Reading a designed interface on thiamine diphosphokinase, one replacement at a time

The most distinctive feature of this site is an arginine on a helix of the target: a long, positively charged side chain that can form salt bridges and hydrogen bonds, and can also lie flat against a ring. The target is thiamine diphosphokinase from Coriobacteriales, possibly a single domain of it, an enzyme that makes the cofactor thiamine diphosphate. The binder is a minibinder of 93 residues. Every structure and outcome here is computed, not measured, so experiments could disagree about binding.

Target sequence: MERGSSPSESKKRFRALLVGGSPEPSSLELVRELAHDSEMVVGVDRGANVCLAAGIVCDLFVGDADTISPEALAWVKKTCPDEELFDTEKYATDLALAFLSLRERYGLSASGVTQLRATGNKVFGERDAVSNATLAGQVAVSCASGGKPDHLLGVFGTLAENADLSPVLIEDNFECHILSPGGTKDWEIASTYAGSTFSLFALAPDTYVSEQGMEWDLERCYIPVLSDLGVSNVIGPDGARCTCHSGVAAAFLR

Starting binder sequence: MRATGEKDGVAVTVDFDPDERNQAVDATMTVDGEPVDGTAYAAPIDDDDDDSVALNYDADDGDIYTIVLTYDADDVDEDGDVDADLDLFSVLN

Backbone model:
């Protein structure tokens, strides 16, 4: 009986939390709050070290066991029921593999879509690719920013490739929603954020956005890939709204 | 539910919801008989063979204790209390 229930009945905001292996992770307090607000937790590579320090039990570990501390590996082996281990010869990043696992093993699909049973496609052979679990909401990613600039750019590439899953990069000092027509199309920002800095970057060609309720508004405005046209706007006193009409946008609130 | 455990000078009592994953909880800890102030987080471990809860005690002095409490669900009394076996997994700082 989730409909009509009060928020205090533990409705989770996030379908999953992916805890990344940034050398400069966010605070344990943030990660614990995100884990509590998530239906499942995925430890990604060195993110298992953060999970150990925060006392977070992961539902899935994705990564190379040789890159995490012995204590974190023991924690994963003791507490985590599912693992996807890979060697270093993979051409996909650990974060990209985590998103792939969410789709193929846990049945995650576009945000806001009624839970879909995967098509029953058995292309994976020995295991079911279909999950009957209903996961709703956004996919939180944390502890994935910081470190080397080229790695950070790769993180946003992976987020853009998974825009239909409505990823949100949440760190101590900012949150970044990945907007797209197939994922999170609209972000309504509450008036409690009045005065906050809002910046928007296009991550795909043909990105058109609207922004209302800000210091300067945009109406179906074309944003060239990685252009600085949308940088350092300000949320107005009554809140704001951002819409991604086409393409993919990274929208930062700080 | 309340689990209590002690081993090798570390003693804890934790109040937790066995039906909730990754949760902030009330807990108390002593180390070598001395109270340690801190905040606690817990998660029941999903294991068909054992009843256990992971406890992370973030002490105010900066140490982070990671503990697994293992118990038998049949031993939980009508008040929800149980004695558990304590395994100290790590202490990080």
């Amino acid at each position: 009986m989730e409909r009509g229930s009060s928020p205090s009945e533990s409705k989770k905001r996030f379908r999953a939390l992916l805890v990344g292996g940034s050398p400069e992770p966010s605070s344990l307090e943030l990660v614990r709050e995100l884990a509590h607000d998530s239906e499942m937790v995925v430890g990604v590579d060195r993110g298992a070290n953060v999970c150990l320090a925060a006392g977070i039990v992961c539902d899935l570990f994705v990564g190379d066991a040789d890159t995490i501390s012995p204590e974190a590996l023991a924690w994963v082996k003791k507490t985590c029921p599912d693992e996807e281990l890979f060697d270093t010869e993979k051409y996909a990043t650990d974060l990209a593999l985590a998103f792939l696992s969410l789709r193929e093993r846990y049945g995650l699909s576009a945000s806001g879509v009624t839970q879909l049973r995967a098509t029953g496609n058995k292309v994976f052979g020995e295991r079911d690719a279909v999950s009957n679990a209903t996961l709703a909401g956004q996919v939180a990613v944390s502890c994935a920013s910081g470190g080397k600039p080229d790695h950070l750019l790769g993180v946003f590439g992976t987020l853009a490739e998974n825009a239909d899953l409505s990823p949100v990069l949440i760190e101590d000092n900012f949150e970044c929603h990945i907007l797209s027509p197939g994922g999170t199309k609209d972000w309504e920002i509450a008036s409690t954020y009045a005065g906050s800095t809002f910046s928007l970057f296009a991550l795909a060609p043909d990105t058109y956005v609207s922004e209302q309720g800000m210091e300067w508004d945009l109406e179906r405005c074309y944003i060239p890939v990685l252009s600085d046209l949308g940088v350092s706007n300000v949320i107005g006193p009554d809140g704001a709204r951002c819409t991604c009409h086409s393409g993919v946008a990274a929208a930062f609130l700080r | 539910m309340r689990a209590t455990g002690e081993k090798d000078g570390v003693a804890v009592t934790v109040d937790f919801d066995p039906d909730e994953r990754n949760q902030a909880v009330d807990a108390t800890m002593t180390v070598d008989g001395e109270p340690v102030d801190g905040t606690a987080y817990a998660a029941p471990i999903d294991d068909d063979d054992d009843d256990s809860v992971a406890l992370n005690y973030d002490a105010d002095d900066g140490d982070i204790y990671t503990i697994v409490l293992t118990y038998d669900a049949d031993d939980v009394d009508e008040d929800g209390d149980v004695d558990a076996d304590l395994d100290l997994f790590s202490v990080l700082n």

The arginine is the target's R32. In the starting model, the binder's D58 forms a salt bridge with it, N56 hydrogen-bonds to it, and Y41 lies against it. To one side, the binder's loop residues E20, R21 and N22 meet K12, D59 and the A35/H36/I56/V57 surface. To the other, binder strands bring A54, T66, V68, F89 and L92 to a greasier patch containing the target's L52, A53, A74, W75 and the stem of K78. Each mutant below is compared with the parent sequence, meaning the best-predicted design so far.

The first mutant is Y41->K, on a binder strand. It is expected to reduce affinity greatly, so the parent sequence stays as it is. Y41 rests on the target's R32, whereas K41 has no reliably modelled position. A likely reason is charge: lysine and arginine are both positive and should repel each other.

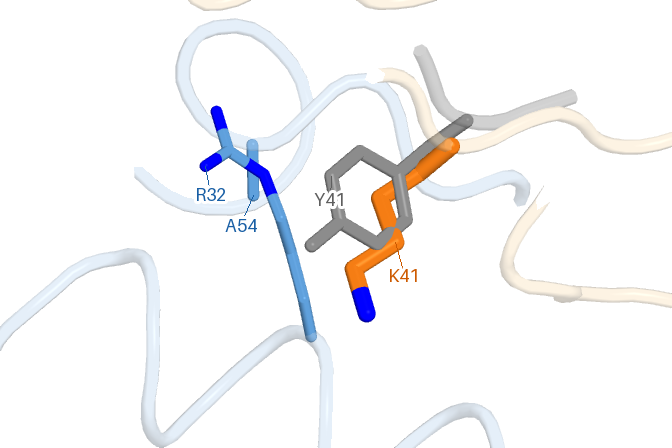
Y41->K beside the target's R32 and A54, with the old side chain gray, the new one orange and the target's residues blue. Only one of the repeated predictions is pictured each time, with dashes for its possible hydrogen bonds; some don't hold up in repeat predictions, and the text doesn't count them.

Next comes L92->M, on the binder's last interface strand. The predicted effect is neutral, and L92 stays. Both side chains touch the target's L52 and A53. Leucine and methionine are both nonpolar and similar in size, which probably explains the tie.

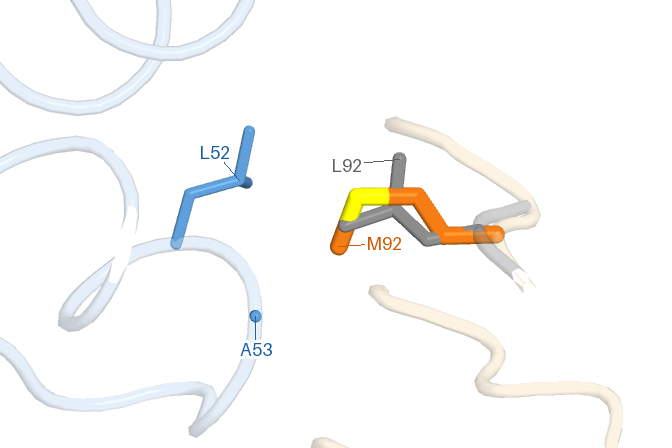
L92->M beside the target's L52 and A53.

The mutant Y41->F returns to the strand position facing R32. It far outperforms the parent sequence in silico and becomes the new parent. The ring still lies against the target's R32, and only the hydroxyl is gone. Phenylalanine probably costs less to bury because it has no polar group to strip of water.

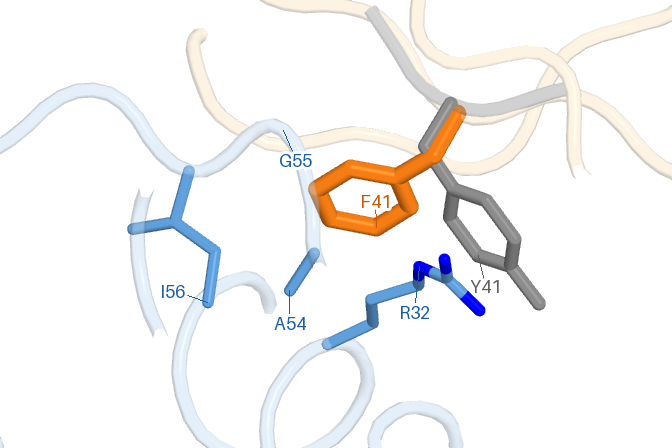
Y41->F beside the target's R32, A54, G55 and I56.

N56->D changes a neutral amide to an acid on the neighboring strand. The mutant scores far below the parent sequence, which is kept. N56 hydrogen-bonds to the target's R32 and to the backbone of A53. D56 gains a salt bridge with R32 and a hydrogen bond to the backbone of G55, but loses the one to A53; elsewhere, the binder's N22 loses its contact with I56. The new salt bridge may not repay the cost of burying a full charge.

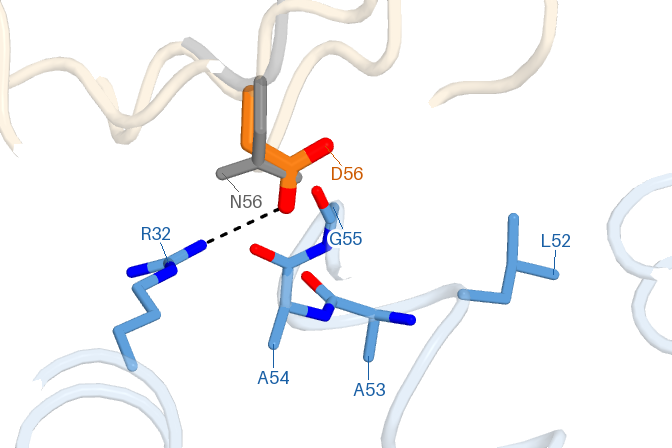
N56->D beside the target's R32, L52, A53, A54 and G55.

The mutant R21->A/N56->V carries a replacement in the loop and another on the strand. Together they are expected to reduce affinity greatly, and neither is kept. R21 pairs with the target's D59 and touches V57, while N56 makes its hydrogen bonds to R32 and A53. Neither new side chain has a dependable modelled position. Both are nonpolar and cannot replace those polar contacts, but this mutant alone cannot divide the blame.

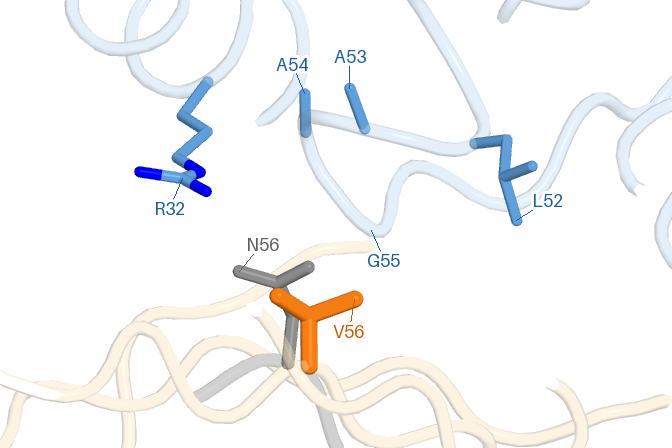
N56->V, from the mutant R21->A/N56->V, beside the target's R32, L52, A53, A54 and G55.

V68->L enlarges a side chain on the strand facing the greasy patch. Its score is level with the parent sequence, and V68 is retained. V68 touches the target's K78; L68 touches K78 and also reaches W75. The extra contact brings no predicted gain, perhaps because the two side chains are so alike in character.

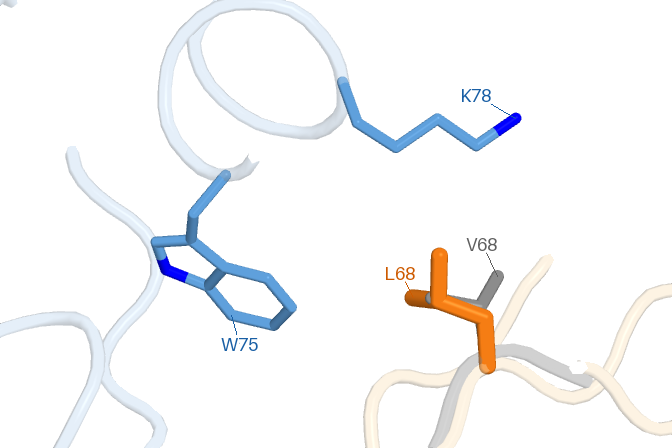
V68->L beside the target's W75 and K78.

In F89->I, an aromatic ring at the greasy patch gives way to a branched aliphatic chain. The mutant underperforms in silico, and F89 stays. F89 sits against the target's L52, A74 and W75; I89 makes only faint contact there and with E71. Elsewhere, the binder's D87 gains a salt bridge with K78, and I45 gains contact with V57. N56 trades its hydrogen bond to R32 for one to the backbone of L52, and N22 loses I56. The smaller side chain, lacking a ring, probably covers the patch less well.

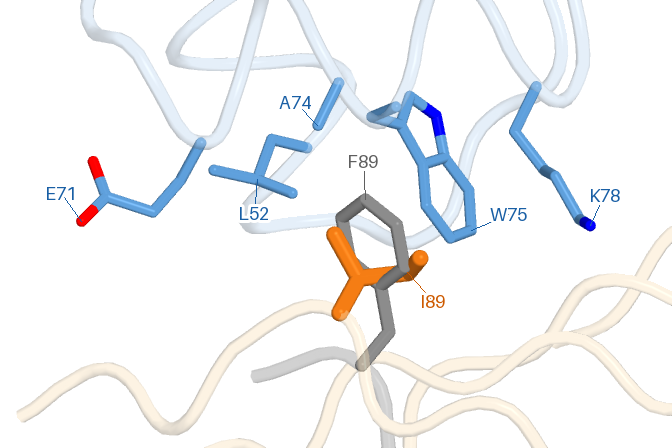
F89->I beside the target's L52, E71, A74, W75 and K78.

The mutant A24->Y/I67->L pairs a loop replacement with one on a strand. It scores above the parent sequence, and both changes are carried forward. A24 has no lasting contact with the target, whereas Y24 reaches R32, E33 and H36 and hydrogen-bonds to the backbone of E33. Residue 67 has no steady target contact before or after. The larger aromatic side chain at 24 may help by covering bare surface, but the pair is not separated here, so the credit stays open.

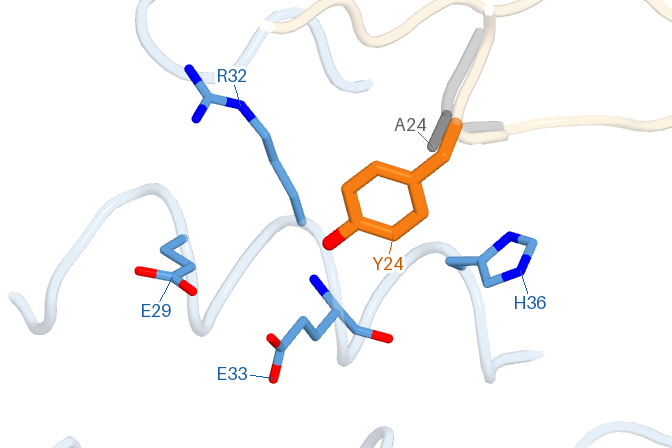
A24->Y, from the mutant A24->Y/I67->L, beside the target's E29, R32, E33 and H36.

Y24->L tests the new loop residue. The prediction is essentially unchanged, and Y24 remains. L24 keeps only the contact with the target's H36, losing R32, E33 and the hydrogen bond. Meanwhile the binder's F41 gains G55 and I56, and T66 loses L52. Leucine is still large and nonpolar, which may be enough at this position.

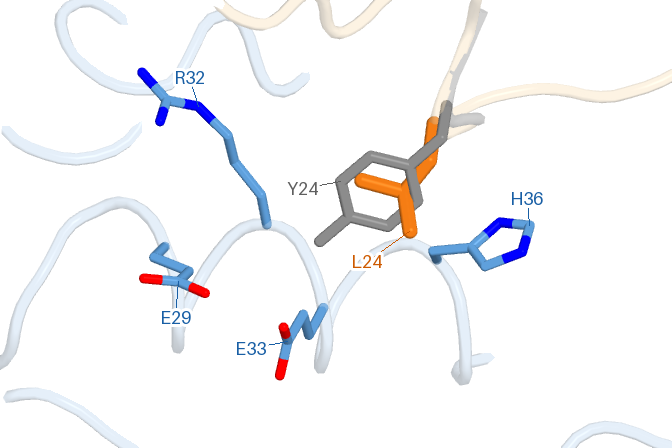
Y24->L beside the target's E29, R32, E33 and H36.

R21->E/F41->Y reverses a charge in the loop and restores the starting tyrosine on the strand. The predicted effect is strongly negative, and the parent sequence is unchanged. R21 forms a salt bridge with the target's D59; E21 sits near that same acid, where like charges should repel. Y41 still lies on R32 and adds hydrogen bonds to the backbones of R32 and H36, while F89 loses L52. The earlier Y41->F result suggests that the tyrosine contributes to the loss, but the share due to E21 is not isolated.

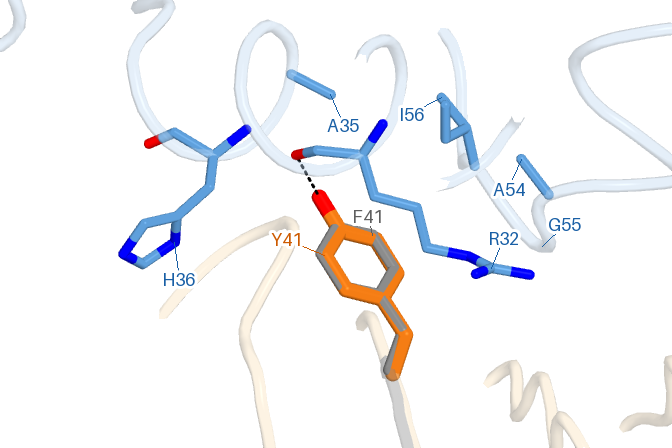
F41->Y, from the mutant R21->E/F41->Y, beside the target's R32, A35, H36, A54, G55 and I56.

N22->H puts an aromatic side chain in the binder's loop. This mutant is expected to enhance affinity, and it becomes the new parent. N22 touches the target's A35 and I56, hydrogen-bonds to the backbone of V57, and uses its own backbone to bond to H36. H22 keeps all of these except the bond to H36, and adds contact with V57 itself. Elsewhere, the binder's V68 gains W75 and S90 gains L52, while E20 loses its salt bridge with K12 and Y24 loses R32 and E33 as packing partners. The larger ring probably covers the nonpolar surface better.

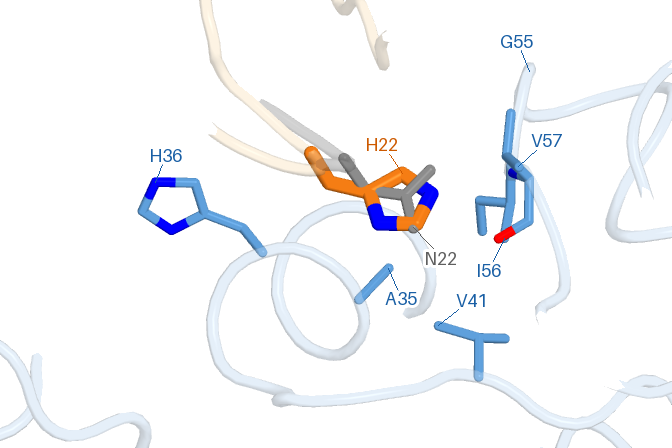
N22->H beside the target's A35, H36, V41, G55, I56 and V57.

R21->G strips the side chain from the neighboring loop residue. The mutant scores about the same as the parent sequence, and R21 stays. The salt bridge with the target's D59 disappears, and G21 has no lasting contact. The bridge may be worth little because both charges must shed water to form it.

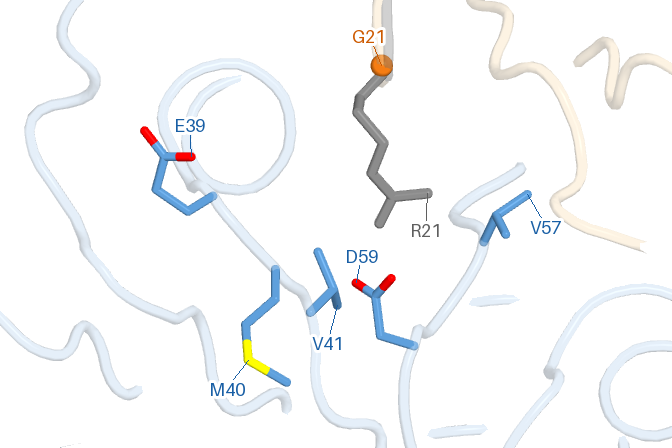
R21->G beside the target's E39, M40, V41, V57 and D59.

F89->V again replaces the ring at the greasy patch. It is expected to reduce affinity greatly, so F89 is kept. F89 touches the target's A74, W75 and K78; V89 reaches only W75. The binder's V68 also loses W75 and S90 loses L52, although E20 regains its salt bridge with K12 and H22 gains V41. Valine is probably too small to fill the space left by the ring.

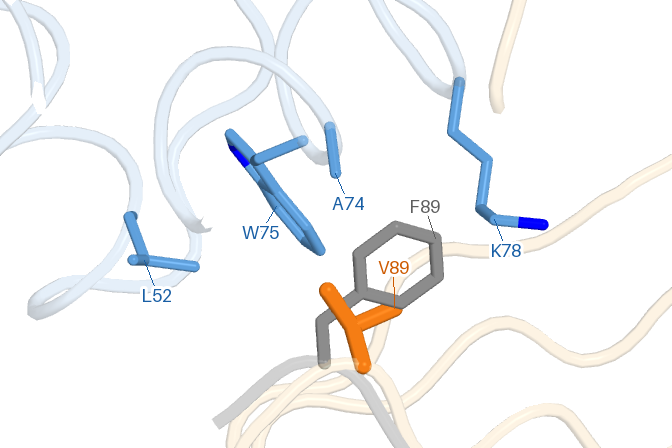
F89->V beside the target's L52, A74, W75 and K78.

L92->I moves a branch point within a side chain of the same size. The predicted effect is negligible, and L92 stays. Either residue touches the target's A53. Equal size and equal greasiness probably make them interchangeable here.

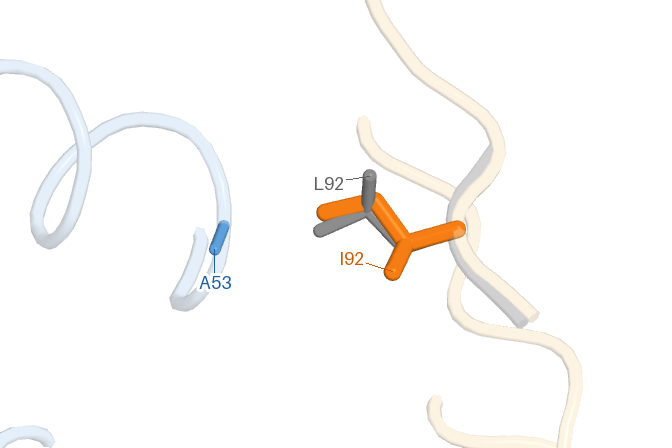
L92->I beside the target's A53.

Y24->H exchanges one aromatic ring for a smaller, more polar one. Computed affinity barely moves, and Y24 is retained. Both residues touch the target's H36, but H24 loses the hydrogen bond to the backbone of E33. That bond therefore seems to add little, perhaps because water can satisfy the same groups.

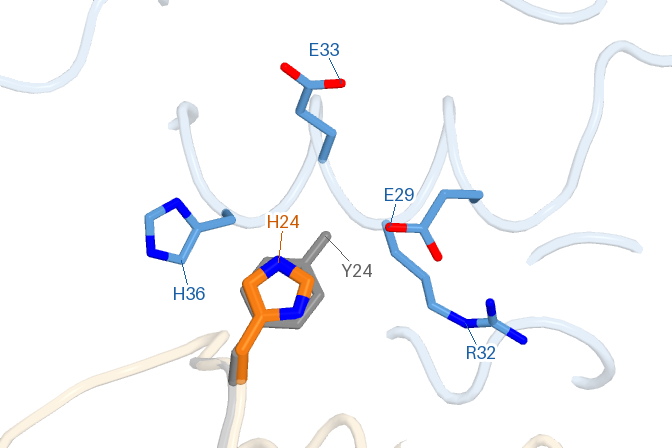
Y24->H beside the target's E29, R32, E33 and H36.

The best design overall is therefore the parent carrying Y41->F, A24->Y/I67->L and N22->H. It is predicted to bind far better than the starting design, with a confidently modelled interface.

Best binder sequence: MRATGEKDGVAVTVDFDPDERHQYVDATMTVDGEPVDGTAFAAPIDDDDDDSVALNYDADDGDIYTLVLTYDADDVDEDGDVDADLDLFSVLN

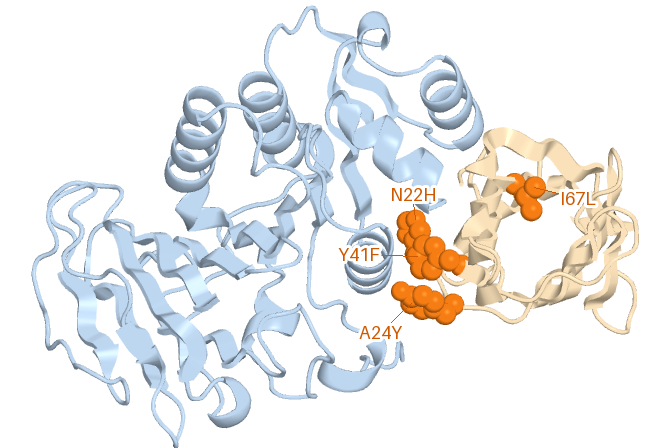
The whole complex, with the target pale blue, the binder pale orange and the side chains that differ from the start shown as orange spheres.

What does this target want from a binder? Around R32, the predictions favor a flat, nonpolar ring at position 41: phenylalanine is well ahead of tyrosine, and lysine is poor. Position 56 favors asparagine, whose neutral amide bonds to both R32 and the backbone of A53. Aspartate is strongly disfavored there, and valine fails in a mutant that also changes R21. D58 supplies the acid for R32 throughout, though it is never tested.

At the patch around W75, position 89 needs the large aromatic ring of phenylalanine; isoleucine and valine both fall short. Positions 68 and 92 are more forgiving and accept nonpolar side chains of similar size.

In the loop, position 22 favors histidine over asparagine against A35, I56 and V57. Position 24 tolerates tyrosine, leucine or histidine, all of which touch H36. Their advantage over alanine is likely but unproven, because I67->L arrived alongside. Position 21 can lose its salt bridge with D59 at little predicted cost, but an acid there is best avoided, with the caution that glutamate was tried only together with F41->Y. The broader lesson is that adding a polar contact does not guarantee a better prediction: keeping well-matched rings and the neutral amide matters more here.